Mutating a nanobody against a PadR-family regulator

The starting design was a nanobody (VHH), modelled with all three CDR loops against a PadR-family transcriptional regulator from Eubacteriales, or possibly one domain of it. No binding was measured for this account; every structure and outcome is a prediction.

Target: MDNNKSNFRRGSVELMVLYLLSLRDYYGYELTQILKEQTNGVMDIPVGSLYPALYKLIDAGLISDYKMPAGKRLMRVYYHLEASGKKRLELLLKDYRETHEAINNILNYTGDEEIHE

Starting nanobody: QVQLVESGGGSVQAGGSLRLSCAASGNIDSLNFMGWFRQAPGKEREGVAALLLIVSRPYYADSVKGRFTVSLDNAKNTVYLQMNSLKPEDTALYYCAAAPSGPDFDELDPESYAYWGQGTQVTVSA

Structure prediction before any mutation:
């Protein structure tokens, strides 16, 4: 029941993060950069906003985290898609594709074509 | 904990076609990629094709692009490699492999894959 474009973008973050993690494990800064760069700035989410979203996905068991060395004294927290997260991603992809098609059908309605079906 | 079983190898004349199958069983819910690799005598194992399972996105080595097609039957957890326009240089032992995601994953790099089948021979005569 979201009613503005900020809710539309927020609702898409779960899909995008789970999809990116289906490609490989990433650390948080990589996720912010990929989201910003690959969406041409539409999904410009600071790490301070992204980490709470990641924690919710962890709490739901959809993803997990772990630490890896990234140099002598630096540790990075990587995120990994779990089996339950993969199942959630499948549902989100299906729902997105169906909703996208439905929205476009309405946006393409001209007022003449449908009455003859 | 994942078992991969290849089938469909054989001998064919140049220009012919073969279809390889790889059935996955066991703890397959953790898998993100399945791929095909090959090793000719005296050569290193090389990536041929791979599939990101969630969206069936294919990846191909340049040497097979346009001739080979990788696909998935979700109901059977089986990945296929359709090999058309086969050439003698395609002769090799073909392996199915599977992997979860991980850091620095490369879809066509054998070092990125955790589970391997026993291999099936493909021989293409001139």
């Amino acid at each position: 029941m979201d009613n503005n474009k900020s809710n539309f973008r927020r609702g898409s973050v779960e899909l995008m993060v789970l999809y990116l993690l289906s490609l490989r494990d990433y650390y948080g800064y990589e996720l912010t950069q990929i989201l910003k760069e690959q969406t041409n700035g539409v999904m410009d989410i600071p790490v301070g906003s992204l980490y709470p979203a990641l924690y919710k996905l962890i709490d739901a068991g959809l993803i997990s985290d772990y630490k890896m060395p990234a140099g002598k004294r630096l540790m990075r927290v990587y995120y990994h898609l779990e089996a339950s997260g993969k199942k959630r991603l499948e549902l989100l992809l299906k729902d997105y594709r169906e909703t996208h098609e439905a929205i476009n059908n309405i946006l393409n309605y001209t007022g003449d074509e449908e009455i003859h079906e | 904990q994942v078992q991969l079983v290849e089938s469909g190898g054989g001998s064919v004349q140049a220009g012919g076609s073969l279809r390889l199958s790889c059935a996955a069983s066991g703890n397959i819910d953790s898998l993100n990629f399945m791929g095909w690799f090959r090793q000719a005598p005296g050569k290193e194992r090389e990536g041929v094709a791979a599939l990101l399972l969630i969206v069936s996105r294919p990846y191909y080595a340049d040497s097979v692009k346009g001739r080979f097609t990788v696909s998935l039957d979700n109901a059977k957890n089986t990945v296929y490699l359709q090999m058309n326009s086969l050439k003698p240089e395609d002769t090799a032992l073909y392996y199915c492999a599977a992997a979860p995601s991980g850091p620095d994953f490369d879809e066509l790099d054998p070092e990125s894959y955790a589970y391997w089948g026993q291999g099936t021979q493909v021989t293409v005569s001139a």

Residues are numbered sequentially along each chain, not by an antibody scheme. CDR1 and CDR2 lay over the target's helices, around Tyr19, Ser22 and Leu23 and the stretch from Lys86 to Leu93. CDR3 ran along the target's loop residues Arg24 and Asp25 and reached Met68 on a strand. Each mutant was made from, and compared with, the best design so far, called the incumbent.

Mutant 1. Changing proline 103 to threonine in CDR3 made the design rank far worse. The proline had rested against the target's Asp25 and Met68, whereas the mutant could not be placed reliably. Threonine may have given up the ring's restraint on the loop without offering enough contact in return.

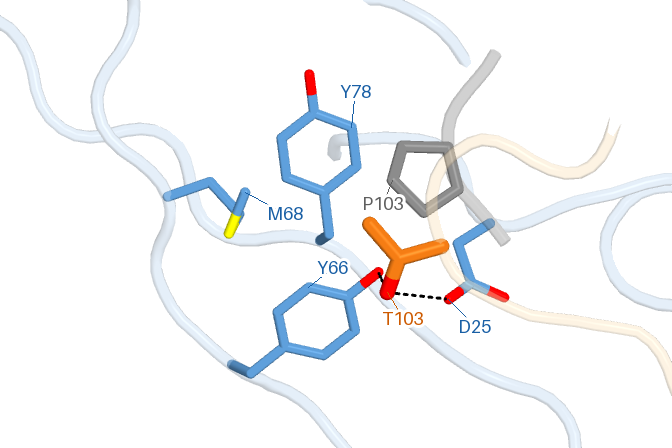
Proline 103 to threonine near target Asp25, Met68 and Tyr78, with the old side chain gray, the new one orange and target residues blue. These views use one predicted model apiece and draw its polar contacts as dashes; the discussion ignores those that don't recur across predictions.

Mutant 2. With isoleucine 54 to phenylalanine in CDR2, predicted affinity fell sharply. Ile54 had fitted against the target's helical Leu89, Glu90 and Leu93, and no dependable binding mode emerged for its replacement. Phenylalanine is also hydrophobic, so its larger, flat ring was the likelier problem.

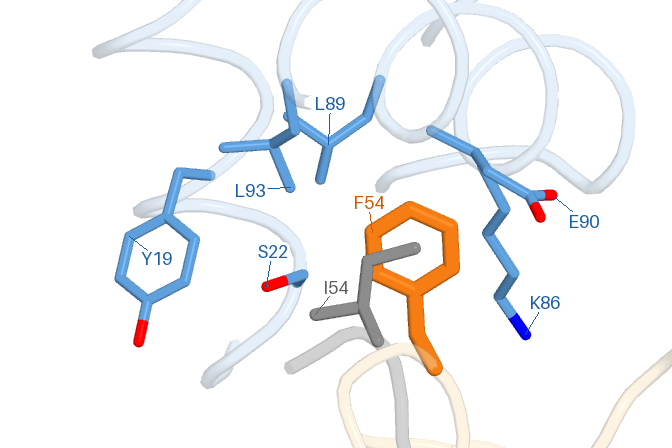
Isoleucine 54 to phenylalanine, with target Leu89, Glu90 and Leu93.

Mutant 3. Leucine 52 to isoleucine, also in CDR2, underperformed badly in silico. Leu52 had touched the target's Tyr19 and Leu23, but the mutant's position on the target was uncertain. These isomers differ in where they branch, suggesting that the patch was sensitive to shape.

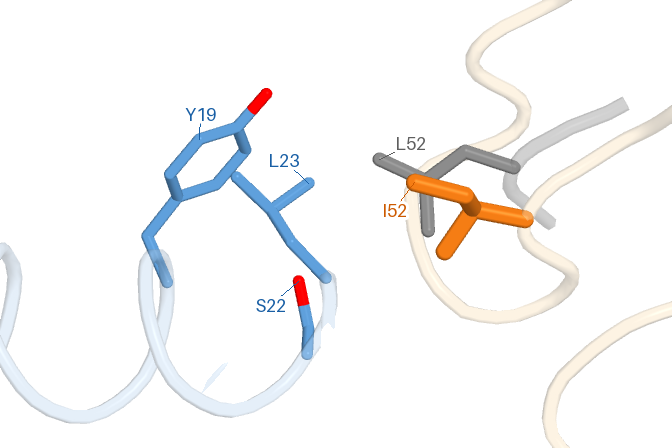
Leucine 52 to isoleucine, with target Tyr19, Ser22 and Leu23.

Mutant 4. Serine 101 to alanine in CDR3 left the ranking about the same. Alanine kept the contact with the target's Arg24 but lost the serine's hydrogen bond to Asp25. That bond apparently added little, perhaps because water can serve such polar groups nearly as well. The starting design remained the incumbent.

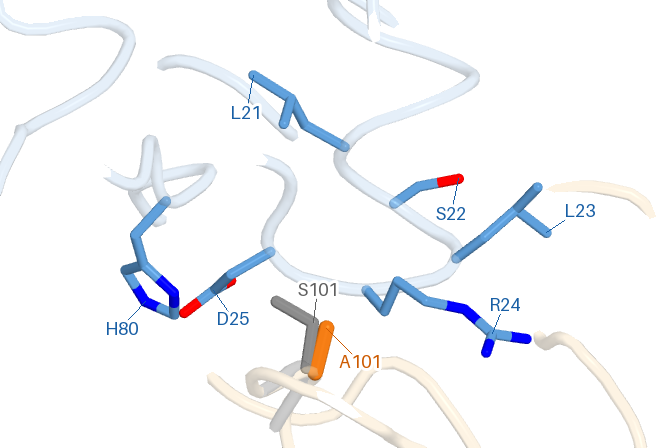
Serine 101 to alanine, with target Arg24, Asp25 and His80.

Mutant 5. The predicted effect of phenylalanine 33 to tryptophan in CDR1 was positive. Both rings leaned against the target's Leu23, but tryptophan also formed a hydrogen bond to that residue's backbone. Its indole NH provides a donor that phenylalanine lacks, which plausibly explained the gain. This mutant became the incumbent.

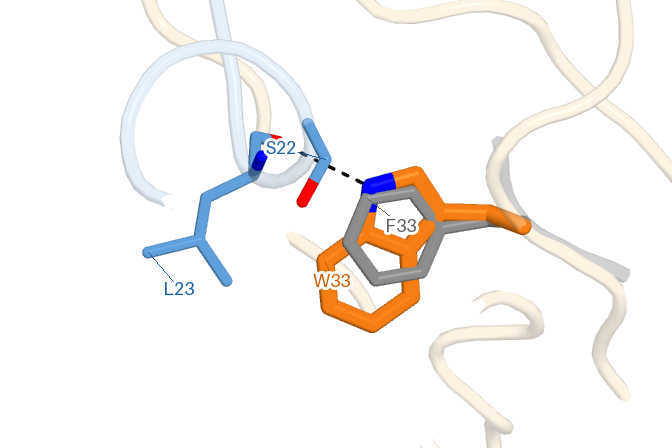
Phenylalanine 33 to tryptophan, with target Ser22 and Leu23.

Mutant 6. Isoleucine 54 to tyrosine was expected to give a much weaker binder. The isoleucine's fit against target Leu89, Glu90 and Leu93 gave way to an unreliable model of the complex. Together with mutant 2, this suggested too little room for an aromatic ring, with or without a hydroxyl.

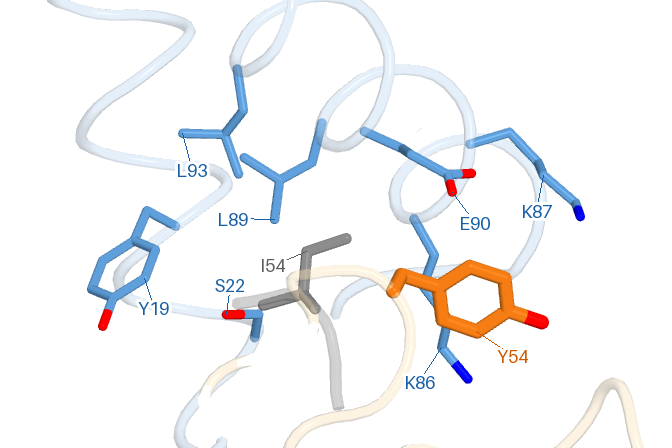
Isoleucine 54 to tyrosine, with target Leu89, Glu90 and Leu93.

Mutant 7. Phenylalanine 105 to tyrosine in CDR3 ranked far worse. The ring still lay against the target's Arg24, but the residue's backbone hydrogen bond to it disappeared. The binder's Ser101 traded its bonds to target Asp25 and His80 for one to the Leu23 backbone, and the binder's Asn32 lost its bond to the target's Ser22 backbone. Accommodating one extra hydroxyl seemed to have shifted contacts across two loops.

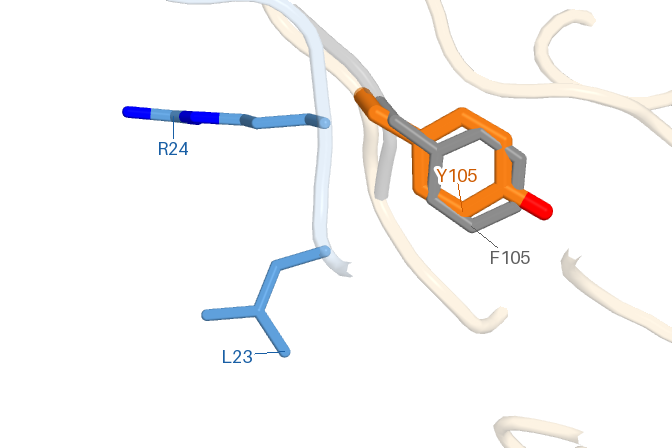
Phenylalanine 105 to tyrosine, with target Leu23 and Arg24.

Mutant 8. Predicted affinity fell steeply on changing leucine 31 to glutamate in CDR1. Leu31 had hydrogen-bonded through its backbone to the target's Lys86, and the mutant had no trustworthy placement. Although glutamate might seem a natural partner for lysine, a charge here may have unsettled the loop. The contacts could not establish the cause.

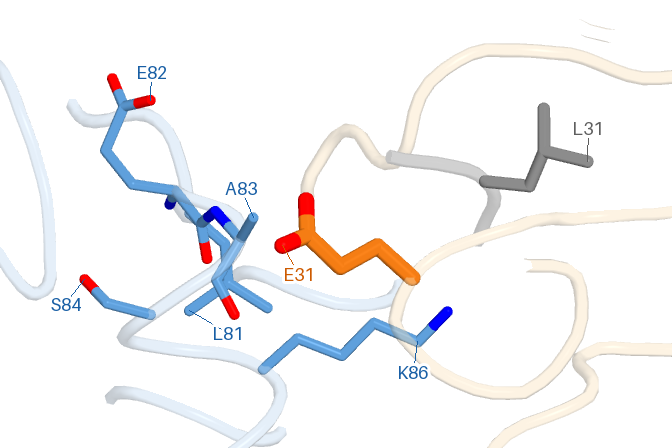
Leucine 31 to glutamate, laid onto the earlier design's pose, with target Ala83 and Lys86.

Mutant 9. For phenylalanine 105 to arginine, the predicted effect was negative. Arginine kept both the backbone hydrogen bond and the contact with the target's Arg24, and the binder's Ser101 gained a bond to the target's Leu21 backbone. However, the salt bridge from the binder's Glu107 to Arg24 was lost. A second positive charge may have repelled Arg24 or competed for the glutamate.

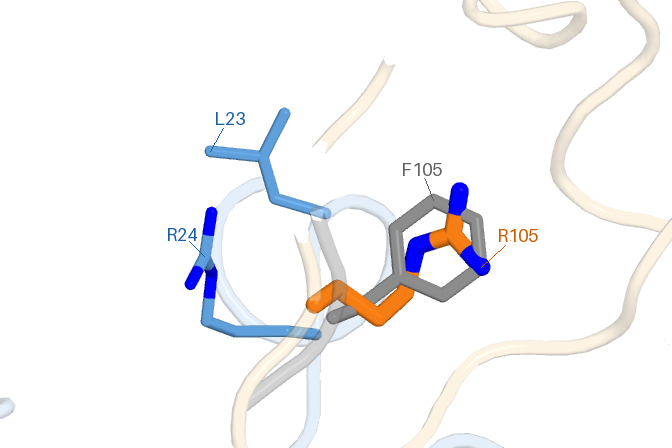
Phenylalanine 105 to arginine, with target Leu23 and Arg24.

Mutant 10. The mutant carrying leucine 52 to tyrosine ranked far below the incumbent. Where leucine had nestled against target Tyr19 and Leu23, tyrosine yielded no convincing arrangement. Its long, polar-tipped ring probably did not fit the space.

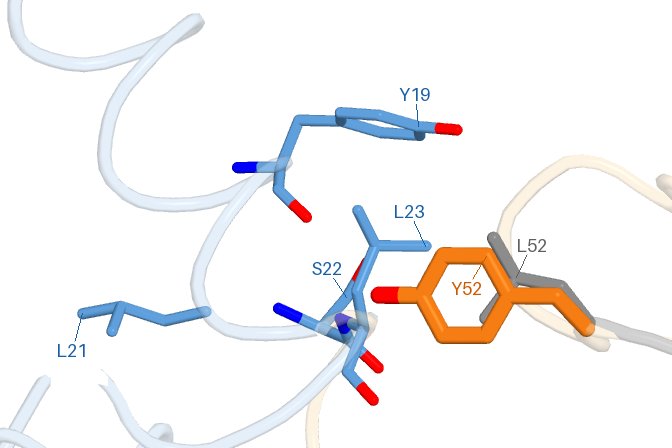
Leucine 52 to tyrosine, laid onto the earlier design's pose, with target Tyr19 and Leu23.

Mutant 11. Leucine 31 to valine made no appreciable difference in silico. The backbone hydrogen bond to the target's Lys86 survived. Set beside the glutamate result, this suggested that the position tolerated a smaller hydrophobic residue more readily than a negative charge. Leucine was retained.

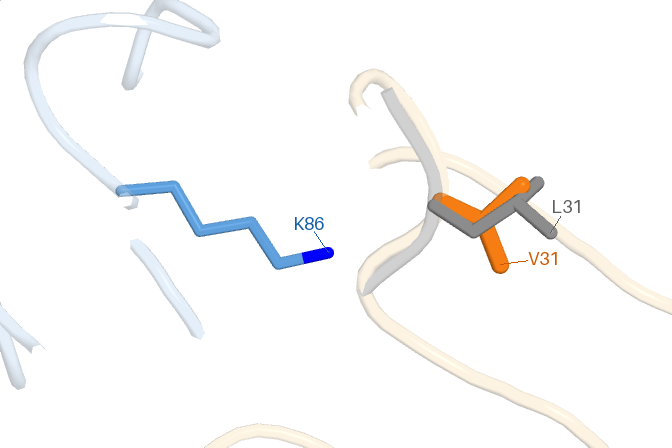
Leucine 31 to valine, with target Lys86.

Mutant 12. Leucine 52 to isoleucine, this time with Trp33 present in the binder, ranked worse. Isoleucine held on to the target's Leu23 but no longer reached Tyr19. Branching closer to the backbone seemed to prevent it from spanning both, a possible explanation for mutant 3 as well.

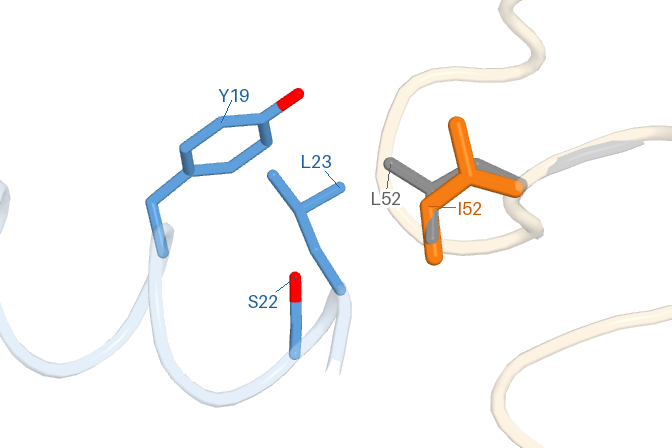
Leucine 52 to isoleucine in the Trp33 design, with target Tyr19 and Leu23.

Mutant 13. Proline 103 to arginine outperformed the incumbent in silico. By this stage the proline touched target Asp25, Met68 and Tyr78; arginine kept only the two strand residues and formed no salt bridge. The binder's Ser101 also exchanged its bond to target His80 for one to the Leu21 backbone. A long side chain may lie along Met68 and Tyr78 in a way that threonine cannot, though the contacts did not clearly explain the gain. Arg103 was carried forward.

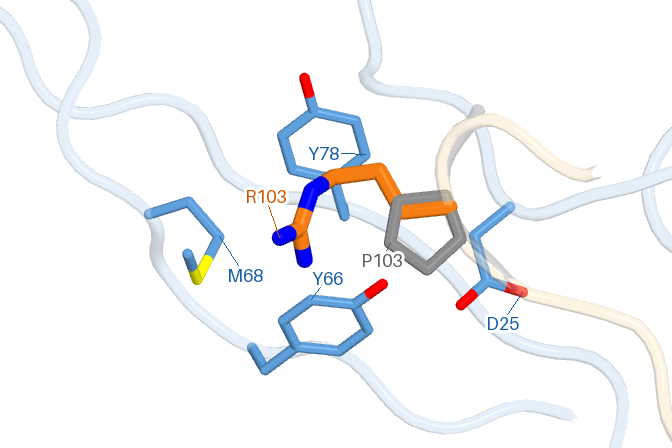
Proline 103 to arginine, with target Asp25, Met68 and Tyr78.

Mutant 14. Predicted affinity rose with aspartate 104 to glycine in CDR3. Neither residue made lasting contact with the target, but the binder's neighboring Phe105 settled against target Arg24 again, a contact that had lapsed in the incumbent. The benefit was probably indirect, arising from glycine's backbone freedom or the removal of a charge. This mutant took over as incumbent.

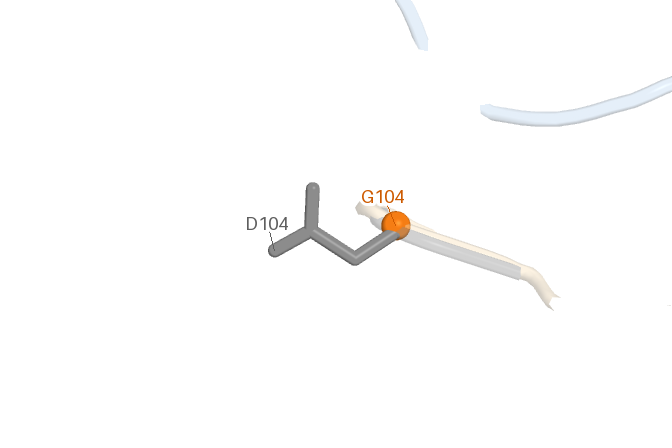
Aspartate 104 to glycine, with no target residue close enough to draw.

Mutant 15. After isoleucine 28 to phenylalanine in CDR1, predicted affinity was essentially unchanged. Both side chains only grazed the target's Lys86. The contact between binder Phe105 and target Arg24 dropped out at no evident cost, so it was unlikely to be the whole explanation for mutant 14. The mutation was not kept.

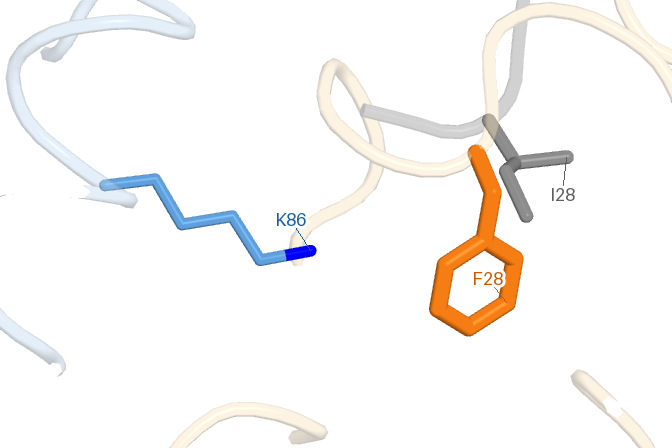
Isoleucine 28 to phenylalanine, with target Lys86.

Mutant 16. Leucine 52 to glycine had a strongly negative predicted effect. Without a side chain, the position lost its contacts with target Tyr19 and Leu23. The binder's Ile54 left target Glu90 and Leu93 and met Lys86, while the binder's Phe105 came away from target Arg24. Leu52 thus appeared both to cover its own patch and to help position the rest of CDR2.

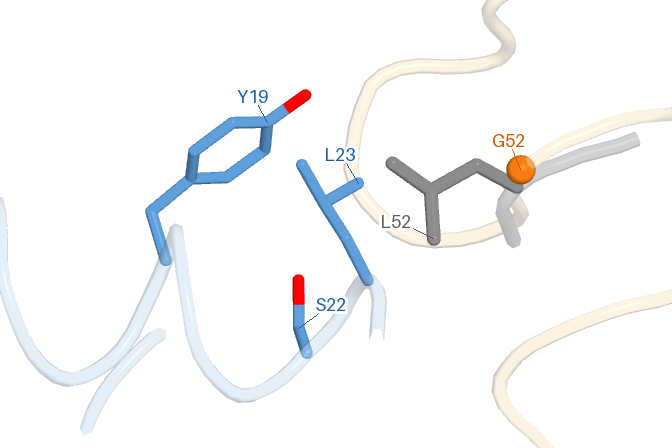
Leucine 52 to glycine, with target Tyr19, Ser22 and Leu23.

Mutant 17. Isoleucine 28 to leucine ranked about level with the incumbent. Leucine likewise just brushed the target's Lys86, consistent with a peripheral position where hydrophobic shape mattered little. Isoleucine stayed.

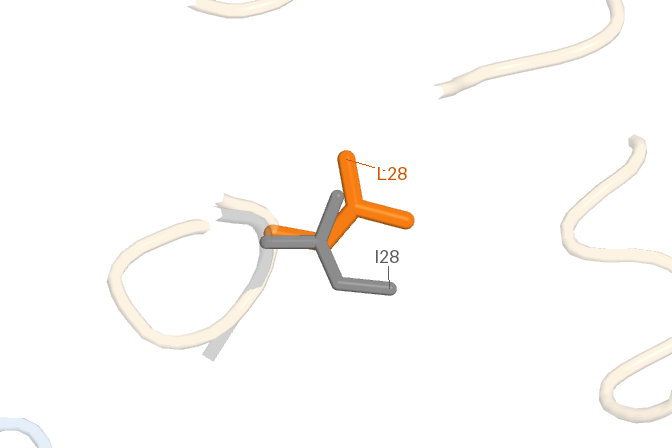
Isoleucine 28 to leucine, with no target residue close enough to draw.

The best design overall was mutant 14, which combined phenylalanine 33 to tryptophan, proline 103 to arginine and aspartate 104 to glycine. It ranked far better than the starting design, and its interface was predicted with confidence.

Final nanobody: QVQLVESGGGSVQAGGSLRLSCAASGNIDSLNWMGWFRQAPGKEREGVAALLLIVSRPYYADSVKGRFTVSLDNAKNTVYLQMNSLKPEDTALYYCAAAPSGRGFDELDPESYAYWGQGTQVTVSA

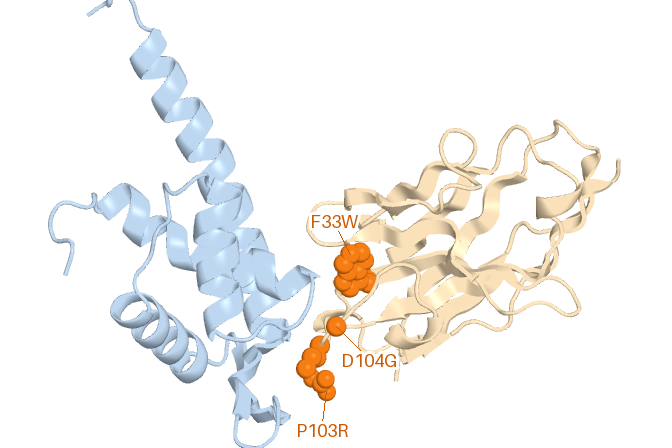
The final complex, with the target pale blue, the binder pale orange and the side chains that differ from the start as orange spheres.

On the target's helices, the predictions favor closely fitted aliphatic side chains from CDR2: Leu52 spanning target Tyr19 and Leu23, and Ile54 against target Tyr19, Leu89, Glu90 and Leu93. The binder's Val55 and Arg57 also met Tyr19, but were not varied. In CDR1, they favor tryptophan at 33, which both covers target Leu23 and bonds to its backbone, and leucine or valine at 31, whose backbone engages target Lys86. An untested salt bridge joined binder Asp29 to target Lys87.

In CDR3, the predictions favor arginine at 103 against target Met68 and Tyr78, glycine at 104, and phenylalanine at 105 beside target Arg24, with the binder's Glu107 salt bridge to Arg24 intact. The binder's Gly102 paired backbone to backbone with target Asp25. Positions 28 and 101 tolerated the substitutions tried. The predictions argue against aromatic rings at 52 or 54, isoleucine or glycine at 52, glutamate at 31, threonine at 103, and tyrosine or arginine at 105.